# Changes to an antibody Fv against a Micrococcaceae HMA domain

The target was a heavy-metal-associated (HMA) domain-containing protein from Micrococcaceae, possibly just one domain of it.

Target sequence: MSAPQVRTELPIVAAETAGCSCCSTPSAKQLSPQAEGTEYSVTGLTCGHCVQTVEKAVTALDGVTSAAVELVAGGTSRLSVSGPHTEASVRDAVAAAGYSLTSR

Starting Fv: VH: QVQLVQSGAEVKKPGASVKVSCKAFGYTSDDYLIHWVRQAPGQGLEWVGWIAWDNGETNYAQKFQGRVTMTRDTSISTAYMELSRLRSDDTAVYYCARPSRGVVGLGIWGQGTMVTVSS VL: DIQMTQSPSSVSASVGDRVTIACRASESIDKFLNWYQQRPGKAPQLLIYAASRLQSGVPSRFSGSGSGTDFTLTINSLQPEDFATYYCQQGFSDTVTFGGGTKLEIK

Co-folded model of the target and the binder:
Amino acid sequence: MSAPQVRTELPIVAAETAGCSCCSTPSAKQLSPQAEGTEYSVTGLTCGHCVQTVEKAVTALDGVTSAAVELVAGGTSRLSVSGPHTEASVRDAVAAAGYSLTSR
Amino acid sequence: QVQLVQSGAEVKKPGASVKVSCKAFGYTSDDYLIHWVRQAPGQGLEWVGWIAWDNGETNYAQKFQGRVTMTRDTSISTAYMELSRLRSDDTAVYYCARPSRGVVGLGIWGQGTMVTVSS
Amino acid sequence: DIQMTQSPSSVSASVGDRVTIACRASESIDKFLNWYQQRPGKAPQLLIYAASRLQSGVPSRFSGSGSGTDFTLTINSLQPEDFATYYCQQGFSDTVTFGGGTKLEIK
């Protein structure tokens, strides 16, 4: 009890035992490193419409504050994403828009 | 720095074909589009199409569909544009161009190839 | 195809003047508008990309603005080397189109 700021709700509070080392199924709930300013690689972009489509799709994700594409038409473009998110959510959004997120 | 060097001037008769080459020097990437743009004497710029360096995918302006074929040979860092069934209004300087790294516009241009079509 | 309309088609100006050139797209192209300078007998050179971003090596007297359908190239304090033809170009759609050009001549 190092912190006297225990919430008024003990619900989920406080003494929730951190079942620390076993993260099987609930790993999706883990606090992924906030991907603040994370850069990804995207392929399949050839024009400004492609850029607009990807930026719109990614910016619509919960937690994302901005998404910017540095276009390399016909090659591997760089997607910068600000705000908390997961790589999986970005990958899904990009794929749904018709493009491909590559590793990194 | 990337430099694009094009083949020399061509004189053709109506009905013939011409194939212009564009060789890249310096560091090239399979990650870029190579565009072809032409300019008739005293006229503005007209986009012909592009070819993707990495996979050879092409996209042609509607006006040239059916008459233009773009190819590339990655082993010699060279792109080609072939225009068939030439007519006098195909007389123009033909440029190849590509983006520079991180820039959406066409930052690198060849010197141009004059193609003259006359009987 | 997206039509690109430049105005004026030509302009006469003196060294030291400020000149603006307009470019209008027939439908929204967002910020995907590029400007080129072409001197007689030379290939075009990129000046501005993404409506307002200066290409490396371009003097700061050049600037671009606009988004959507209406765009402007501004040249402050014209220099002798600025007398050339200027083209806008949209890179938004799969099919690239250029404006008709604006010839800038010395008065």

The site spanned two stretches of the target: T46 to Q52, where a loop entered a helix, and the loop from L71 to T76, with R78 on the following strand. The binder's heavy chain (HC) lay mainly along the latter loop, and its light chain (LC) met the start of the helix. Binder residues are marked HC or LC, all others belong to the target, and numbering is sequential along each chain. All structures and binding outcomes here were predicted, not measured.

Each variant was built on and compared with the reference, the best design up to that point.

## HC D31->L + HC V104->K

In the starting design, HC D31 in CDR-H1 rested against target G75 with a hydrogen bond between their backbones, and HC V104 in CDR-H3 lay against target L71. Our calculations indicated that leucine and lysine at these positions strongly disfavored complex formation.

The variant could not be placed reliably on the target. A charge beside nonpolar L71 may have been costly, as may a leucine facing the loop's polar backbone.

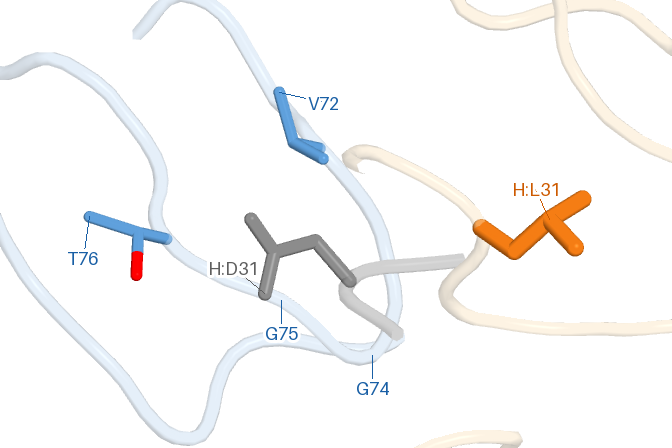
HC D31->L overlaid on the earlier pose, with the old side chain gray, the new one orange, and target V72, G74, G75 and T76 blue. Throughout, dashed lines are the polar contacts of just the one model drawn; the text follows the consensus of the predictions, so the two can differ.

## HC D31->T + LC D30->E

Threonine replaced HC D31 at target G75, and glutamate lengthened LC D30, a CDR-L1 residue that only grazed target Q52. Owing to these changes, the modelled complex weakened.

HC T31 hydrogen-bonded to the G74 backbone, while LC E30 lay against Q52 and hydrogen-bonded to it. The pose also shifted, so these bonds may have come at the expense of the overall fit.

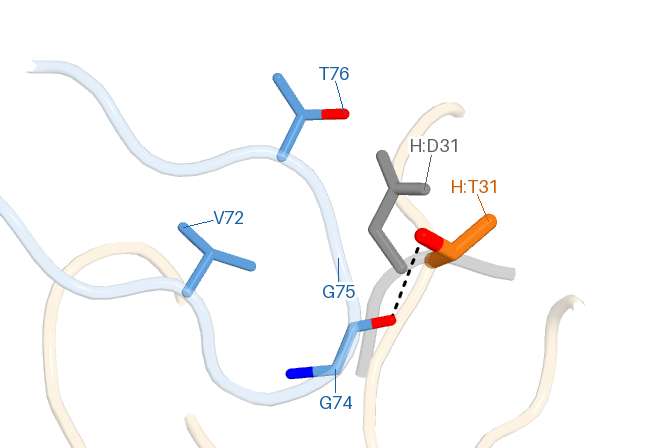
HC D31->T beside target V72, G74, G75 and T76.

## HC L33->P + LC S93->D

HC L33 in CDR-H1 nestled against target T46, A73 and G74 and shared a backbone hydrogen bond with A73. LC S93 in CDR-L3 brushed target C47. The variant with proline and aspartate was expected to bind far less tightly than the reference.

No dependable pose emerged. Proline lacks an amide hydrogen and restricts the backbone, so it plausibly disturbed the pairing with A73, although the aspartate may have contributed.

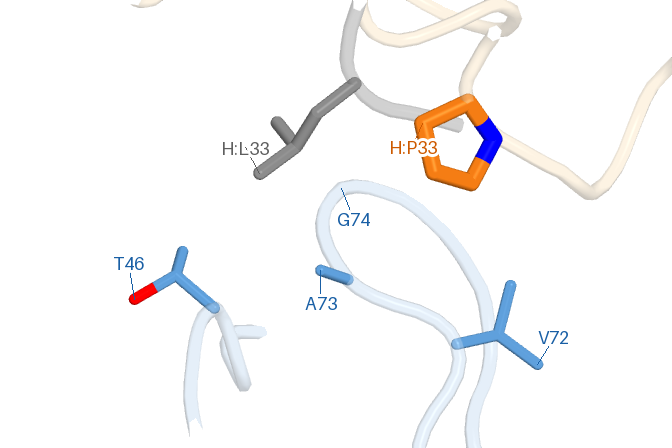
HC L33->P near target T46, V72, A73 and G74.

## LC D30->G + LC F92->G

LC F92 in CDR-L3 covered target G48, H49 and Q52, its backbone hydrogen-bonded to those of G48 and H49. LC D30 scarcely reached Q52. Our calculations indicated that glycine at both positions greatly disfavored association.

The binding geometry was unresolved. Glycine can still form backbone bonds, but removing the ring and loosening both loops probably left those bonds poorly supported.

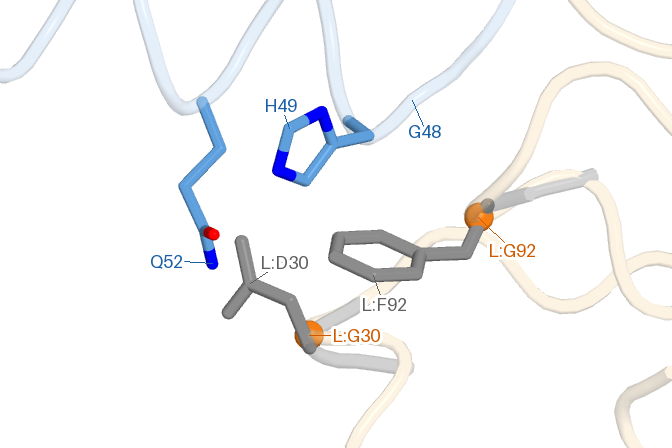
LC F92->G + LC D30->G overlaid on the earlier pose, with target G48, H49 and Q52.

## HC D31->E + LC G91->Y

HC D31, at target G75, grew by one methylene. LC G91 in CDR-L3, which met target G48 through a backbone hydrogen bond, became tyrosine. Owing to this pair, the predicted complex strengthened, and the variant became the reference.

HC E31 stayed against G75 and now hydrogen-bonded to the backbone and side chain of T76. LC Y91 kept the G48 bond and added contact with L71, while LC R53 in CDR-L2 gained a salt bridge to target E70. The longer acid probably reached donors that aspartate could not, and the ring may have helped bury L71. Neither change was tested alone.

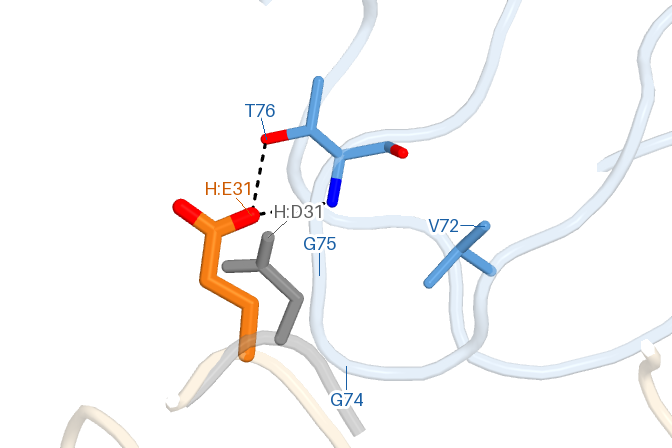
HC D31->E beside target V72, G74, G75 and T76.

## LC D30->S + LC R53->L

Serine replaced LC D30 at the edge of target Q52, and leucine replaced LC R53, the partner of target E70. This variant was predicted to bind less tightly than the new reference.

LC S30 still only skimmed Q52, and LC L53 had no lasting target contact. Losing the salt bridge may have mattered in this background, but so may losing the aspartate.

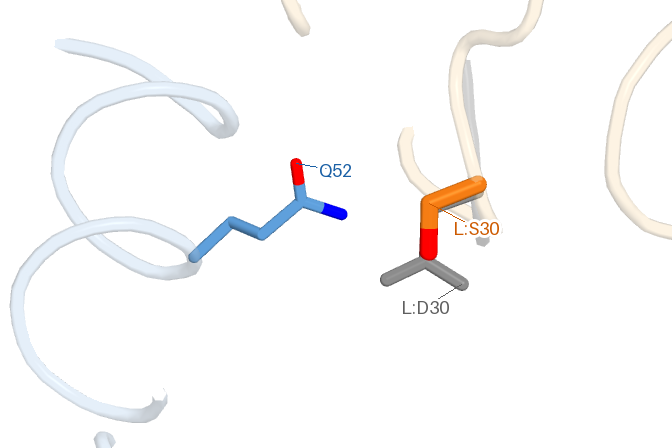
LC D30->S near target Q52.

## LC F32->L + LC D94->S

LC F32 in CDR-L1 lay over target G48 and V51, and LC D94 in CDR-L3 hydrogen-bonded to target T46. Our calculations indicated that changing them to leucine and serine sharply disfavored complex formation.

No trustworthy placement was found. Leucine may have fitted the exposed backbone at G48 less well than a flat ring, and serine may have been too short to reach T46.

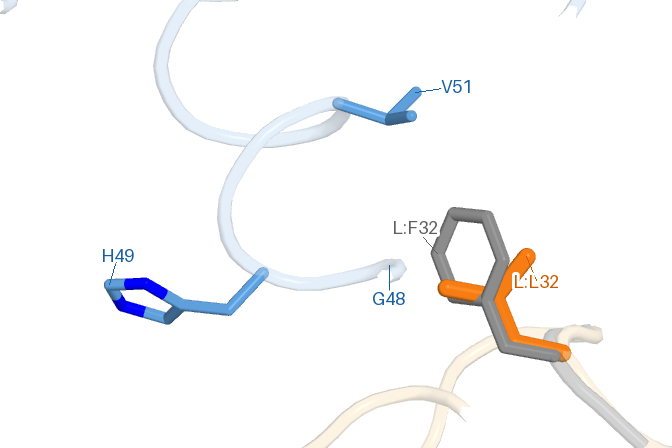
LC F32->L overlaid on the earlier pose, with target G48, H49 and V51.

## HC E31->K + HC V104->L

Lysine reversed the charge of HC E31, which touched target G75 and bonded to T76. Leucine enlarged HC V104 beside target L71. Owing to these changes, the computed complex weakened greatly.

HC K31 lay against G75 with a backbone hydrogen bond, but the T76 bonds disappeared, as did the bridge from LC R53 to E70. HC L104 still met L71. Lysine's side chain cannot accept hydrogen bonds as a carboxylate does, which probably explained part of the loss.

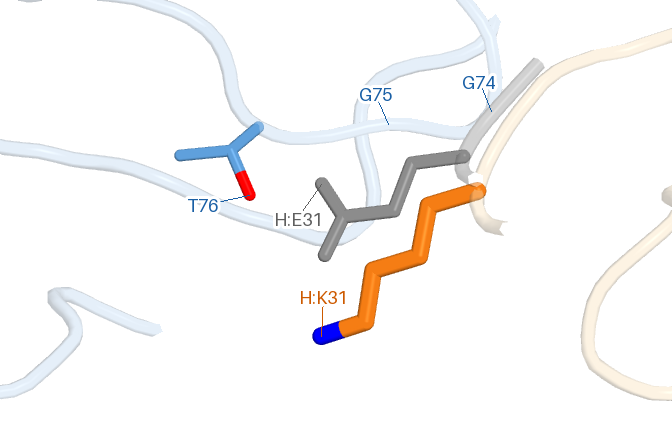
HC E31->K beside target G74, G75 and T76.

## LC F92->D + LC S93->D

Aspartates replaced LC F92, which spanned target G48, H49 and Q52, and LC S93, which lightly touched C47. The variant was expected to bind much less tightly than the reference.

It yielded no credible pose. Adjacent carboxylates would be costly to strip of water and were probably a poor substitute for an aromatic surface.

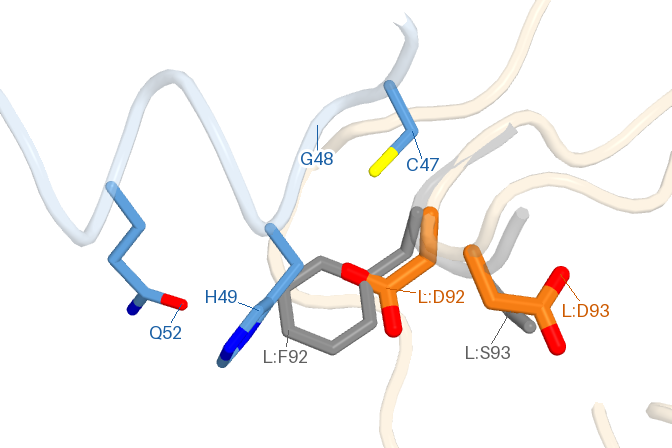
LC F92->D + LC S93->D near target C47, G48, H49 and Q52.

## HC D54->Q + HC G102->R

HC D54 in CDR-H2 just reached target G74, and HC G102 in CDR-H3 had no consistent target contact. Our calculations indicated that glutamine and arginine here favored complex formation, and both were carried into the reference.

The contacts did not explain the gain. HC Q54 remained marginal at G74, HC R102 sat near the similarly charged target R78, and LC R53 lost its bridge to E70. That bridge therefore appeared dispensable.

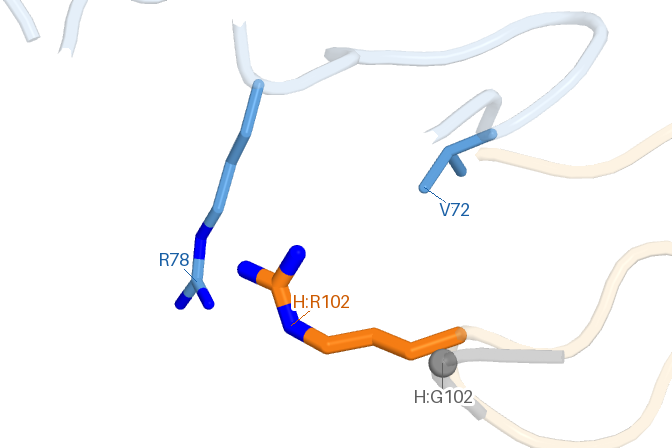
HC G102->R near target V72 and R78.

## HC R101->Y + LC R53->K

Neither HC R101 in CDR-H3 nor LC R53 held a steady target contact in this reference. With tyrosine and lysine in their places, the modelled complex stayed about as stable as before, and the reference was retained.

The new residues did not engage the target either, which probably explained the tolerance.

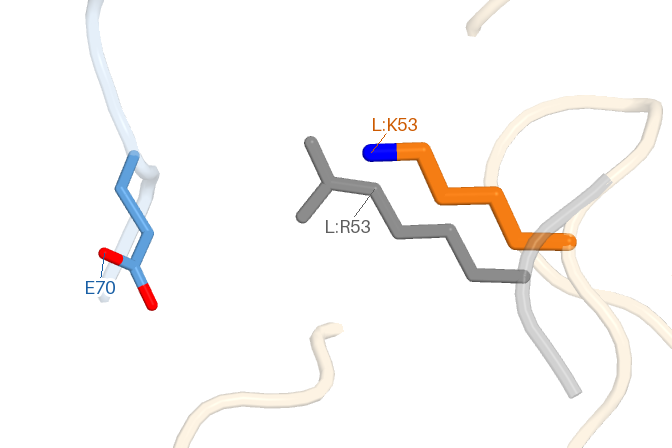
LC R53->K shown with target E70.

## HC V104->T + LC T95->S

HC V104 leaned on target L71, while LC T95 in CDR-L3 made no persistent contact. The variant with threonine and serine was predicted to bind about as well as the reference and was not carried forward.

HC T104 preserved the L71 contact, and LC S95 remained unengaged. Threonine shares valine's size and branching, suggesting that shape mattered more here than a fully nonpolar surface.

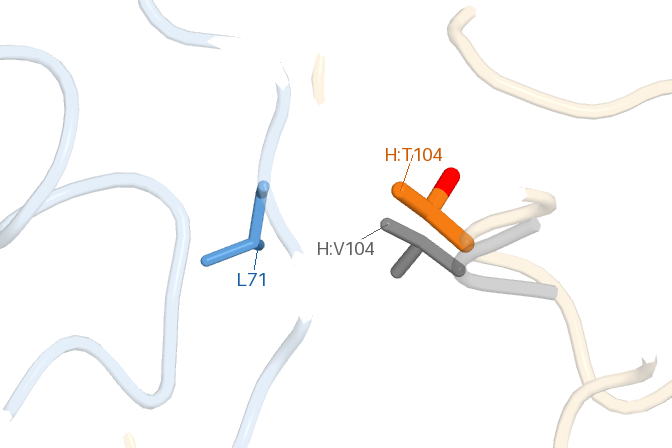
HC V104->T beside target L71.

## LC Y91->I + LC F92->K

LC Y91 touched target L71, LC F92 covered G48, H49 and Q52, and both made backbone bonds to the start of the helix. Our calculations indicated that isoleucine and lysine strongly disfavored association.

The pose was too uncertain to show contacts. Losing both rings probably removed much of the surface that seated CDR-L3.

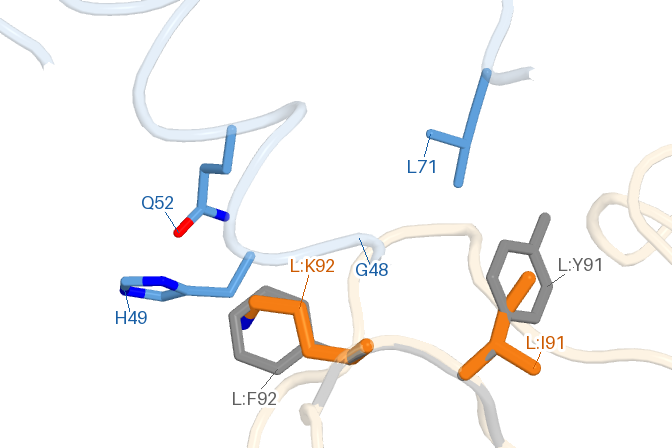
LC F92->K + LC Y91->I overlaid on the earlier pose, with target G48, H49, Q52 and L71.

## HC L33->D + LC Y91->S

Small polar residues replaced HC L33, which rested on target A73 and G74, and LC Y91, which contacted L71 and the G48 backbone. Owing to these changes, the predicted complex weakened markedly.

HC D33 touched A73 and hydrogen-bonded to its backbone, while LC S91 kept only the G48 bond. The pose shifted: HC Y32 bonded to E70 and met V72, and HC W50 reached A73. HC E31 lost its G75 contact and its bond to the T76 backbone, and HC R102 moved away from R78. The new contacts apparently could not repay the lost nonpolar packing and the weaker hold on the loop.

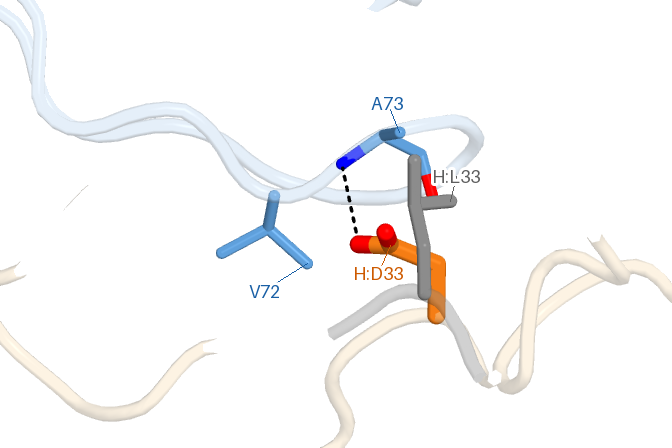
HC L33->D near target V72 and A73, with the old binder overlaid on the new pose.

## HC E31->Y + HC S100->G

HC E31 lay along target G75 and T76 and hydrogen-bonded to the latter, whereas HC S100 in CDR-H3 had no stable target contact. The variant with tyrosine and glycine was expected to bind far less tightly than the reference.

HC Y31 merely brushed G74 and G75, and HC G100 stayed unengaged. The lost T76 bonds were a likely cause, though glycine might also have loosened CDR-H3.

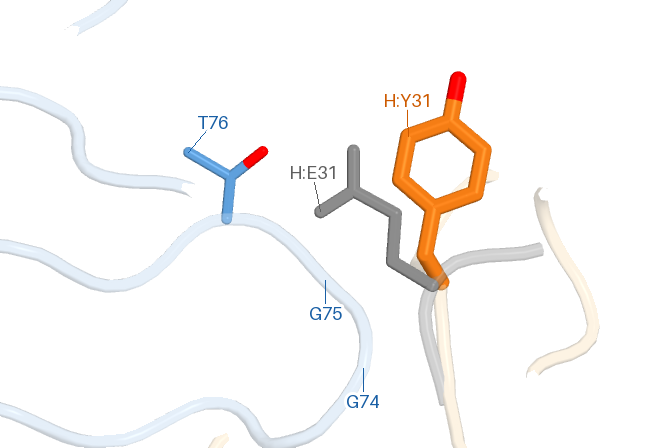
HC E31->Y beside target G74, G75 and T76.

## HC L33->V + HC V104->I

Valine shortened HC L33 at target A73 and G74, and isoleucine enlarged HC V104 at target L71. Our calculations indicated that this pair strongly disfavored complex formation.

HC V33 reached only A73, while HC I104 kept the L71 contact. HC E31 lost its bond to the T76 backbone, and LC K31 gained a salt bridge to target E55. Even these conservative changes may have unseated CDR-H1 from the target loop.

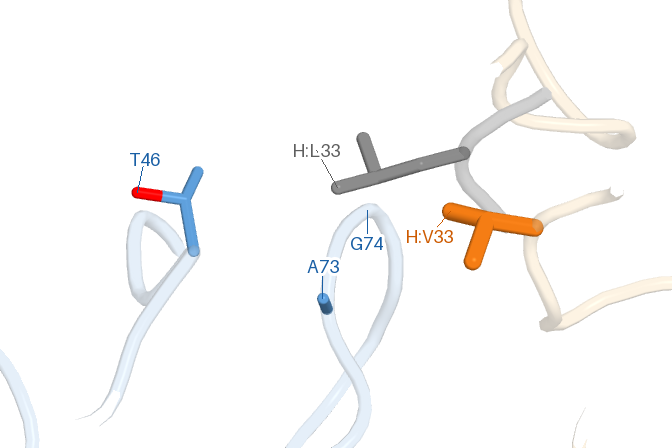
HC L33->V near target T46, A73 and G74.

## The resulting design

The best design carried HC D31->E + HC D54->Q + HC G102->R + LC G91->Y. Its predicted binding was far better than that of the starting Fv, with moderate confidence in the modelled interface.

Final Fv: VH: QVQLVQSGAEVKKPGASVKVSCKAFGYTSDEYLIHWVRQAPGQGLEWVGWIAWQNGETNYAQKFQGRVTMTRDTSISTAYMELSRLRSDDTAVYYCARPSRRVVGLGIWGQGTMVTVSS VL: DIQMTQSPSSVSASVGDRVTIACRASESIDKFLNWYQQRPGKAPQLLIYAASRLQSGVPSRFSGSGSGTDFTLTINSLQPEDFATYYCQQYFSDTVTFGGGTKLEIK

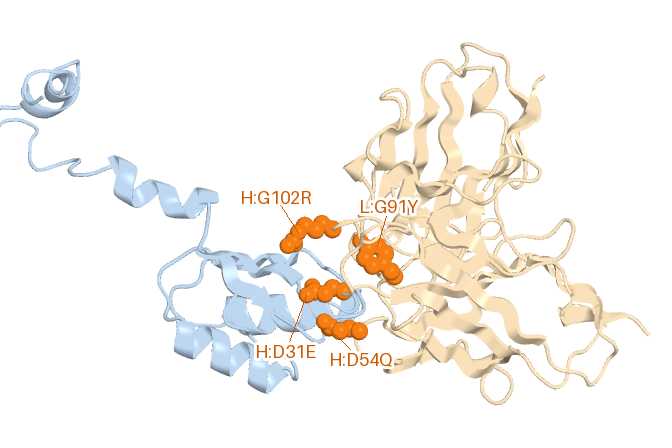
The whole final complex, with the target pale blue, the binder pale orange, and side chains that differ from the start as orange spheres.

## What this target wanted from a binder

Along the target loop, the predictions favored HC E31, an acid long enough to hydrogen-bond to T76, and HC L33, a nonpolar side chain reaching both A73 and G74. At the helix, they favored aromatic LC F32 and LC F92, with the CDR-L3 backbone bonded to G48 and H49. Target L71 was best met by the ring of LC Y91 and a compact, branched valine or threonine at HC 104. HC W50 lay against T46 but was never varied, and HC Q54 and HC R102 helped as a pair for no evident reason.

Because changes came in pairs, these preferences remained inferences. The predictions argued against removing the LC interface rings, shortening HC L33, replacing the acid at HC 31, or enlarging HC 104. Every variant that replaced LC D30 also fared worse, despite its marginal contact. New salt bridges and hydrogen bonds alone were poor guides to predicted binding, which was best when the fit to both loop and helix was preserved.